The target was a cupin from Streptomyces.

Target sequence: MGTQSGQPGRVTVVGPSERRPGPPTPGMERQEAFATQDMWSGLIRTAPGMVSGWHHHGDYDTVVYVLSGRVKIDFGAGGADSVTGRPGDFIRVPRDTVHREGNPSAEPAEALVLRVGKGPSTFNVEGPAS

Starting nanobody (VHH), numbered sequentially along the chain: QVQLQESGGGSVQPGGSLTLSCAASGYDISKYYFGWFRQAPGKENEGVAAITINGGDTTYADSVKGRFTISRDNAKDTVYLRMNSLKPEDTAIYYCASAKFNPDRWGYDVYWGQGTQVTVSS

All structures described here were modelled, and every effect on binding was a computational judgement of the modelled interface, not a measurement.

In the first step, p.Phe101Pro and p.Trp106Tyr were introduced together into CDR3 of the starting nanobody, and predicted binding was reduced. Neither the original nor the variant could be placed reliably on the target, so contacts offered no explanation. The starting sequence remained the template, the best design so far and the basis for the next mutations.

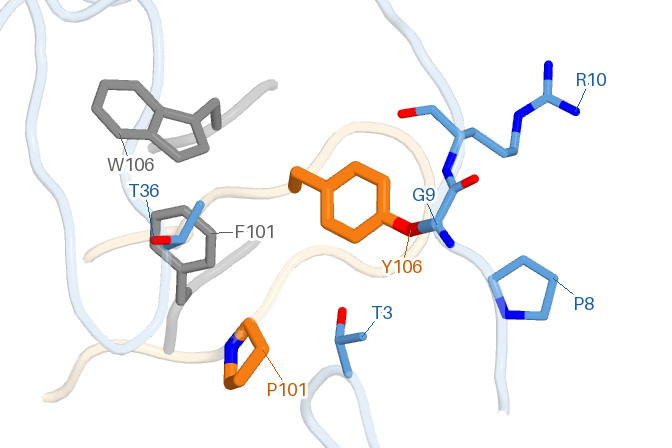
Binder mutations p.Phe101Pro and p.Trp106Tyr, with the old binder laid onto the new pose, showing old side chains in gray, new ones in orange and target Thr3, Pro8, Gly9, Arg10 and Thr36 in blue. Here and below, any dashes link polar atoms that lie close in one sampled model; the description keeps to bonds found in a majority of the models.

The second step paired p.Tyr33Trp in CDR1 with p.Gly107Tyr in CDR3 and also reduced predicted binding. Both mutations added aromatic bulk, but the binding mode stayed uncertain and neither could be singled out as the cause. The pair was discarded.

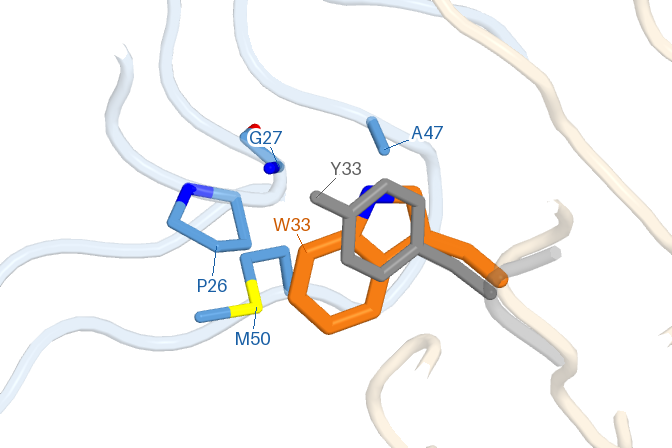
Binder mutation p.Tyr33Trp with target Pro26, Gly27, Ala47 and Met50.

Next, p.Trp106Tyr was made alone, and predicted binding fell. The smaller, more polar ring was thus unfavorable even without a change at binder position 101, although there was still no trustworthy complex to show why. Trp106 was retained.

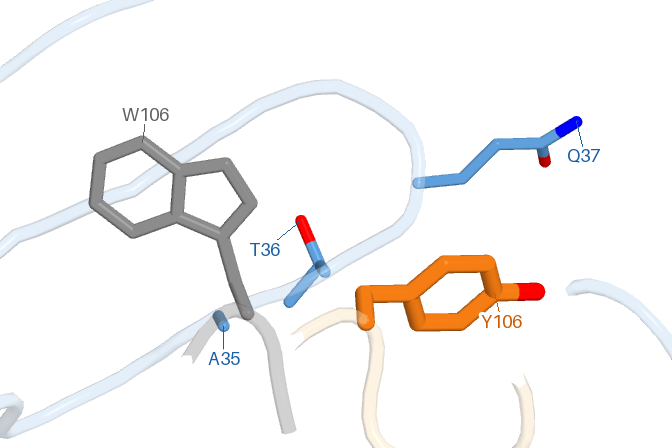
Binder mutation p.Trp106Tyr near target Ala35, Thr36 and Gln37, with the old binder laid onto the new pose.

With p.Val110Ser in CDR3, predicted binding was reduced. A branched hydrophobic side chain had given way to a small polar one, but the placement of both designs was too doubtful to tie the loss to a contact. The template was kept.

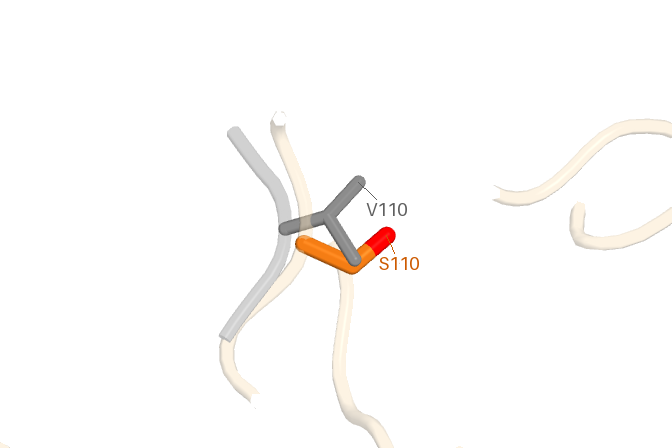
Binder mutation p.Val110Ser, with the old binder laid onto the new pose and no target residue near enough to draw.

The fifth step combined p.Ala50Ser and p.Thr59Val in CDR2, and predicted binding improved. Where the template had lacked a defined binding mode, the variant adopted a credible one. Binder Ser50 formed a hydrogen bond to the backbone of target Gly49, using a hydroxyl that alanine lacks. Binder Val59, with a methyl group in place of the threonine hydroxyl, rested against target Val51. The pair plausibly matched a loop that offered polar backbone beside a nonpolar side chain, although their separate contributions were not resolved. This variant became the template.

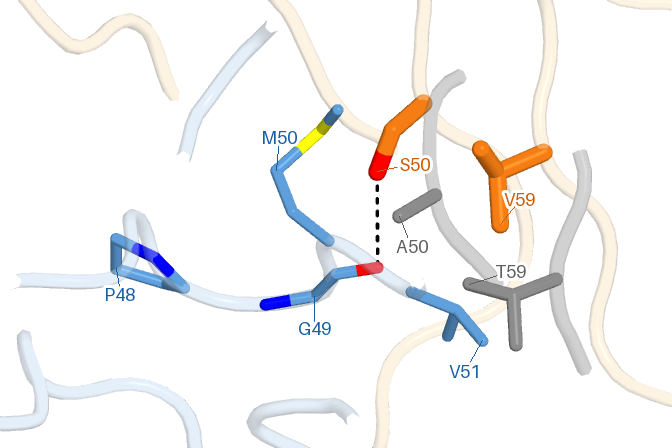
Binder mutations p.Ala50Ser and p.Thr59Val with target Pro48, Gly49, Met50 and Val51.

Introducing p.Gly107Lys into CDR3 left predicted binding essentially unchanged. Glycine had only grazed target Arg45, and lysine did the same. The long, positively charged side chain apparently found no useful partner and incurred little penalty near the arginine. It was not carried forward.

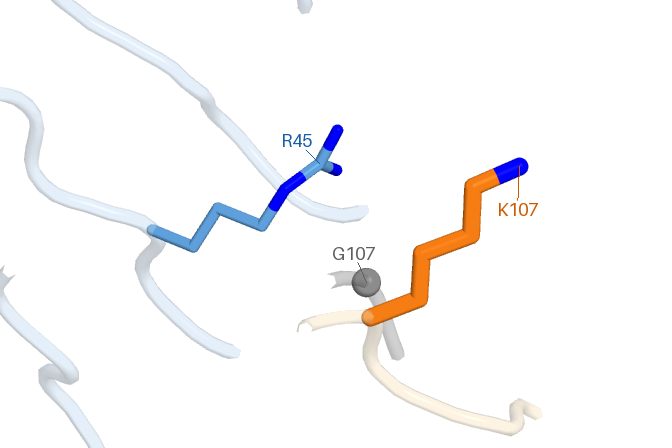
Binder mutation p.Gly107Lys with target Arg45.

When p.Trp106Tyr was applied to the current template, predicted binding was greatly reduced. Binder Trp106 had lain against target Glu29, Arg30, Gln31 and Arg45, with a backbone hydrogen bond to Arg45. With tyrosine, the complex was no longer modelled with confidence. A broad indole can cover the aliphatic portions of long polar side chains like these, and the smaller ring probably covered too little of this strand surface. Tryptophan stayed.

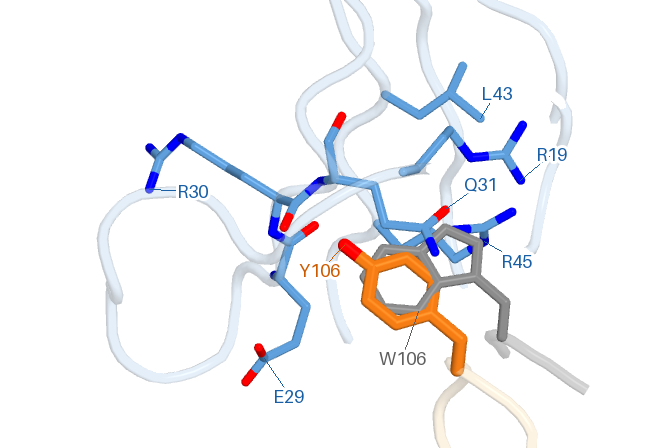
Binder mutation p.Trp106Tyr with target Arg19, Glu29, Arg30, Gln31, Leu43 and Arg45.

In the eighth step, p.Tyr108Trp in CDR3 greatly improved predicted binding. Binder Tyr108 had hydrogen-bonded to the backbone of target Gly27 and packed against Gly27, Arg45, Thr46, Ala47 and Pro108. Tryptophan preserved that packing, extended it to target Glu29, and exchanged the Gly27 hydrogen bond for one to the backbone of Arg45. Elsewhere, binder framework Gly47 gained a main-chain hydrogen bond with target Pro104. The larger ring seemed to fill the site better while still offering a donor, and it may have helped seat the whole nanobody. The mutation joined the template.

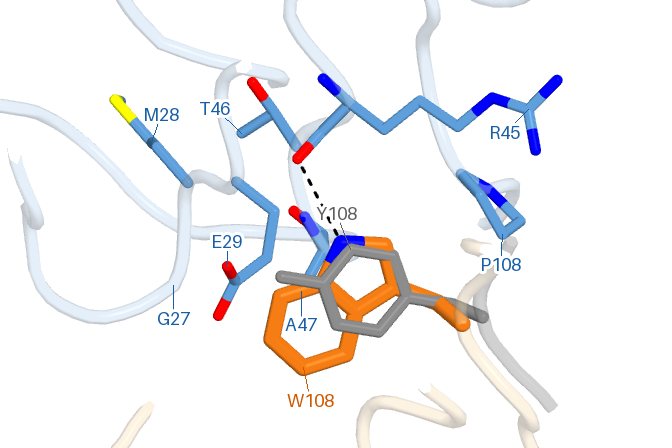
Binder mutation p.Tyr108Trp with target Gly27, Met28, Glu29, Arg45, Thr46, Ala47 and Pro108.

The CDR3 mutation p.Ala99Met improved predicted binding further. Alanine had made only marginal contact with target Ala47, whereas methionine reached target Pro48 and packed against it. Its flexible, nonpolar chain presumably occupied space beside the proline ring that a methyl group could not span. Met99 was carried forward.

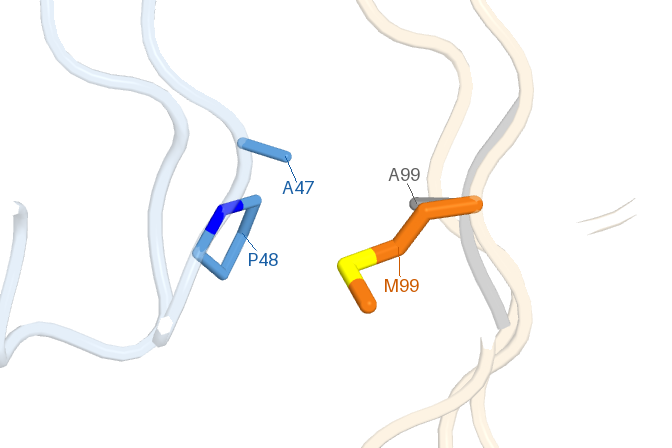
Binder mutation p.Ala99Met with target Ala47 and Pro48.

After p.Asn54Asp in CDR2, predicted binding was about the same. Neither residue made a persistent contact with the target, so the added negative charge probably had little to interact with. The template kept asparagine.

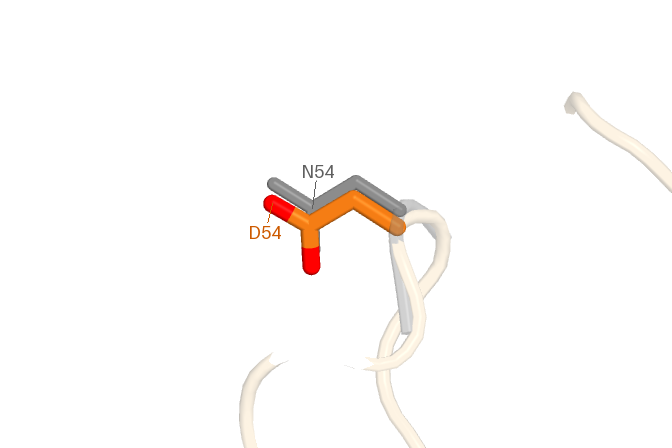
Binder mutation p.Asn54Asp, with no target residue near enough to draw.

The eleventh step joined p.Tyr33Asn in CDR1 to p.Phe101Leu in CDR3, and predicted binding dropped sharply. Binder Tyr33 had packed against target Pro26, Gly27 and Met50 and hydrogen-bonded to the Gly27 backbone, while binder Phe101 had leaned on target Glu29. The variant had no dependable binding mode. Both mutations removed an aromatic ring from the interface, a likely cause of the loss, but their shares could not be separated. Neither was adopted.

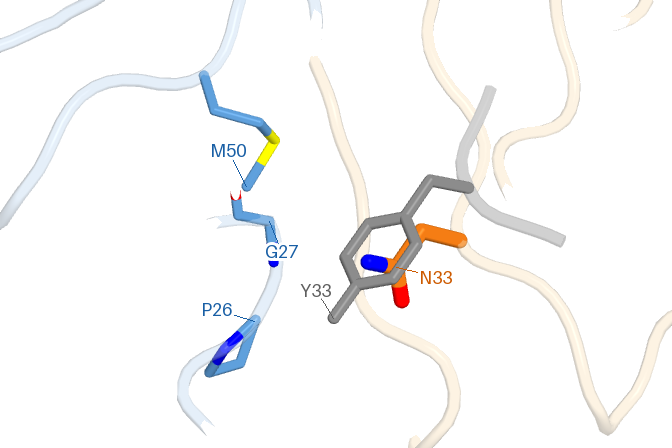
Binder mutation p.Tyr33Asn with target Pro26, Gly27 and Met50.

Combining p.Trp106Tyr with p.Trp108Glu in CDR3 led to a large reduction in predicted binding. In the template, Trp106 covered target Arg30, Gln31, Leu43 and Arg45, and Trp108 occupied the neighboring site that included Gly27, Glu29 and Arg45. Without them, the nanobody could not be positioned reliably. Glutamate removed a broad ring and may have brought like charge near target Glu29. However, p.Trp106Tyr had already been damaging alone, so the cost of glutamate was unknown. Both tryptophans were retained.

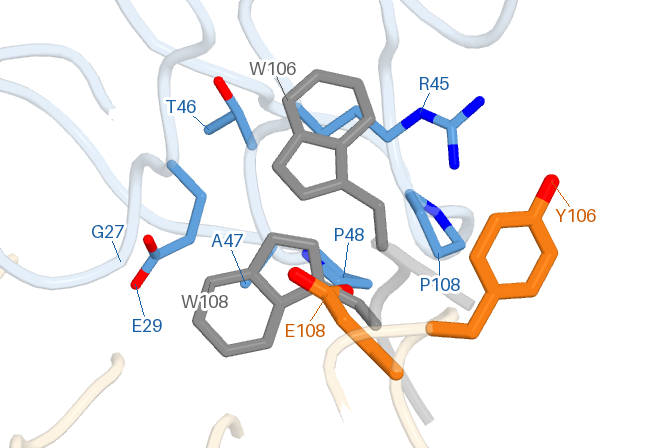
Binder mutations p.Trp106Tyr and p.Trp108Glu near target Gly27, Glu29, Arg45, Thr46, Ala47, Pro48 and Pro108, with the variant laid onto the earlier design's pose.

With p.Val59Ile in CDR2 and p.Phe101Glu in CDR3, predicted binding was strongly reduced. Binder Val59 had contacted target Val51, and binder Phe101 had contacted target Glu29; the variant's placement was uncertain. Replacing a ring with a carboxylate beside Glu29 could have cost packing and added repulsion, although crowding by isoleucine could not be excluded. The template stood.

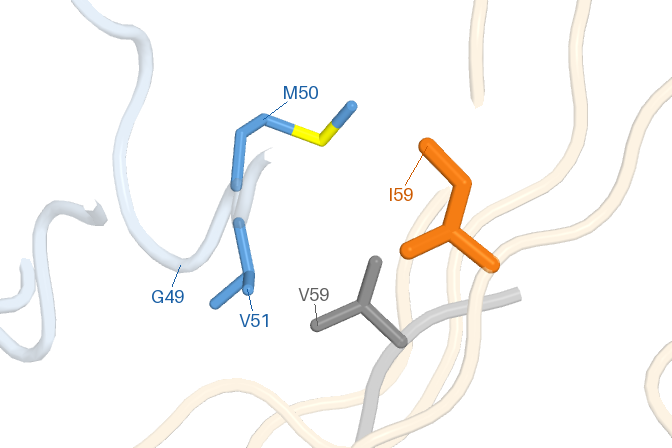
Binder mutation p.Val59Ile with target Gly49, Met50 and Val51.

The fourteenth step introduced p.Ser50Arg in CDR2 and p.Val110Ile in CDR3, which together greatly reduced predicted binding. Binder Arg50 pressed against target Gly49 and Met50 but lacked the hydrogen bond that serine had made to the Gly49 backbone. Binder Ile110 touched target Pro48 and Pro108, just as valine had. The contacts therefore suggested that a bulky, charged residue suited position 50 poorly, though neither mutation was examined alone. Both were dropped.

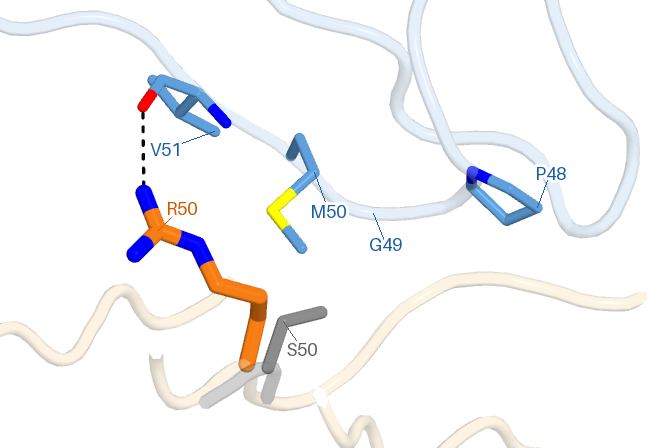
Binder mutation p.Ser50Arg with target Pro48, Gly49, Met50 and Val51.

On its own, p.Phe101Asn in CDR3 caused a large fall in predicted binding. The phenyl ring had packed against target Glu29, and with the small polar amide the complex became poorly defined. Together with the losses in variants carrying proline, leucine or glutamate here, this suggested that the ring mattered, either for that contact or for supporting the CDR3 conformation. Phe101 was retained.

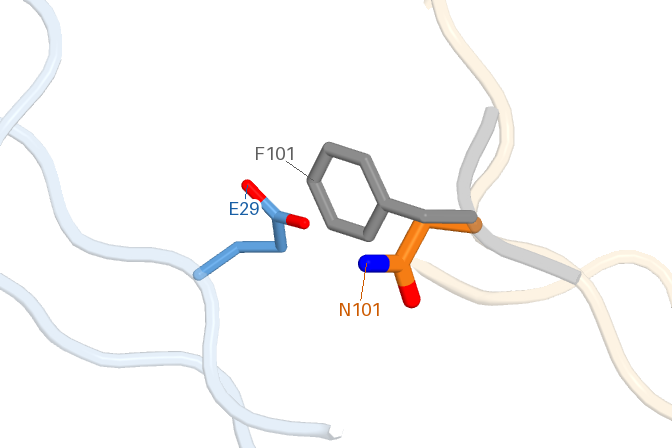
Binder mutation p.Phe101Asn near target Glu29, with the variant laid onto the earlier design's pose.

The best design overall was the template from the ninth step, carrying p.Ala50Ser, p.Thr59Val, p.Ala99Met and p.Tyr108Trp. Its predicted binding was greatly improved over the start, and its interface was modelled with moderate confidence.

Final sequence: QVQLQESGGGSVQPGGSLTLSCAASGYDISKYYFGWFRQAPGKENEGVASITINGGDTVYADSVKGRFTISRDNAKDTVYLRMNSLKPEDTAIYYCASMKFNPDRWGWDVYWGQGTQVTVSS

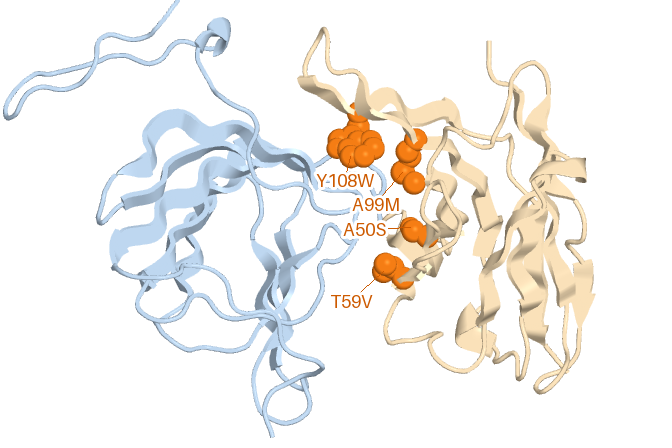
The final complex, with the target in pale blue, the binder in pale orange and side chains differing from the start as orange spheres.

Overall, the predictions favored large aromatic side chains over the target surface around Glu29 and Arg45: tryptophan at binder positions 106 and 108, and phenylalanine at 101. Along the target loop from Ala47 to Val51, they favored methionine at binder position 99 against Pro48, and the pairing of a small hydrogen-bonding serine at 50 with a nonpolar valine at 59. Binder Tyr33 and Val110 added packing against nearby prolines. The framework also took part, with binder Phe37 against target Pro48 and salt bridges from binder Glu44 and Asp62 to target Arg70 and Lys72, respectively, although these positions were never varied.

The predictions argued most clearly against tyrosine at binder position 106 and asparagine at 101. Less certainly, they disfavored serine at 110, a replacement for Tyr33, arginine at 50 and acidic residues near target Glu29, while added charge at binder positions 54 and 107 brought no predicted benefit.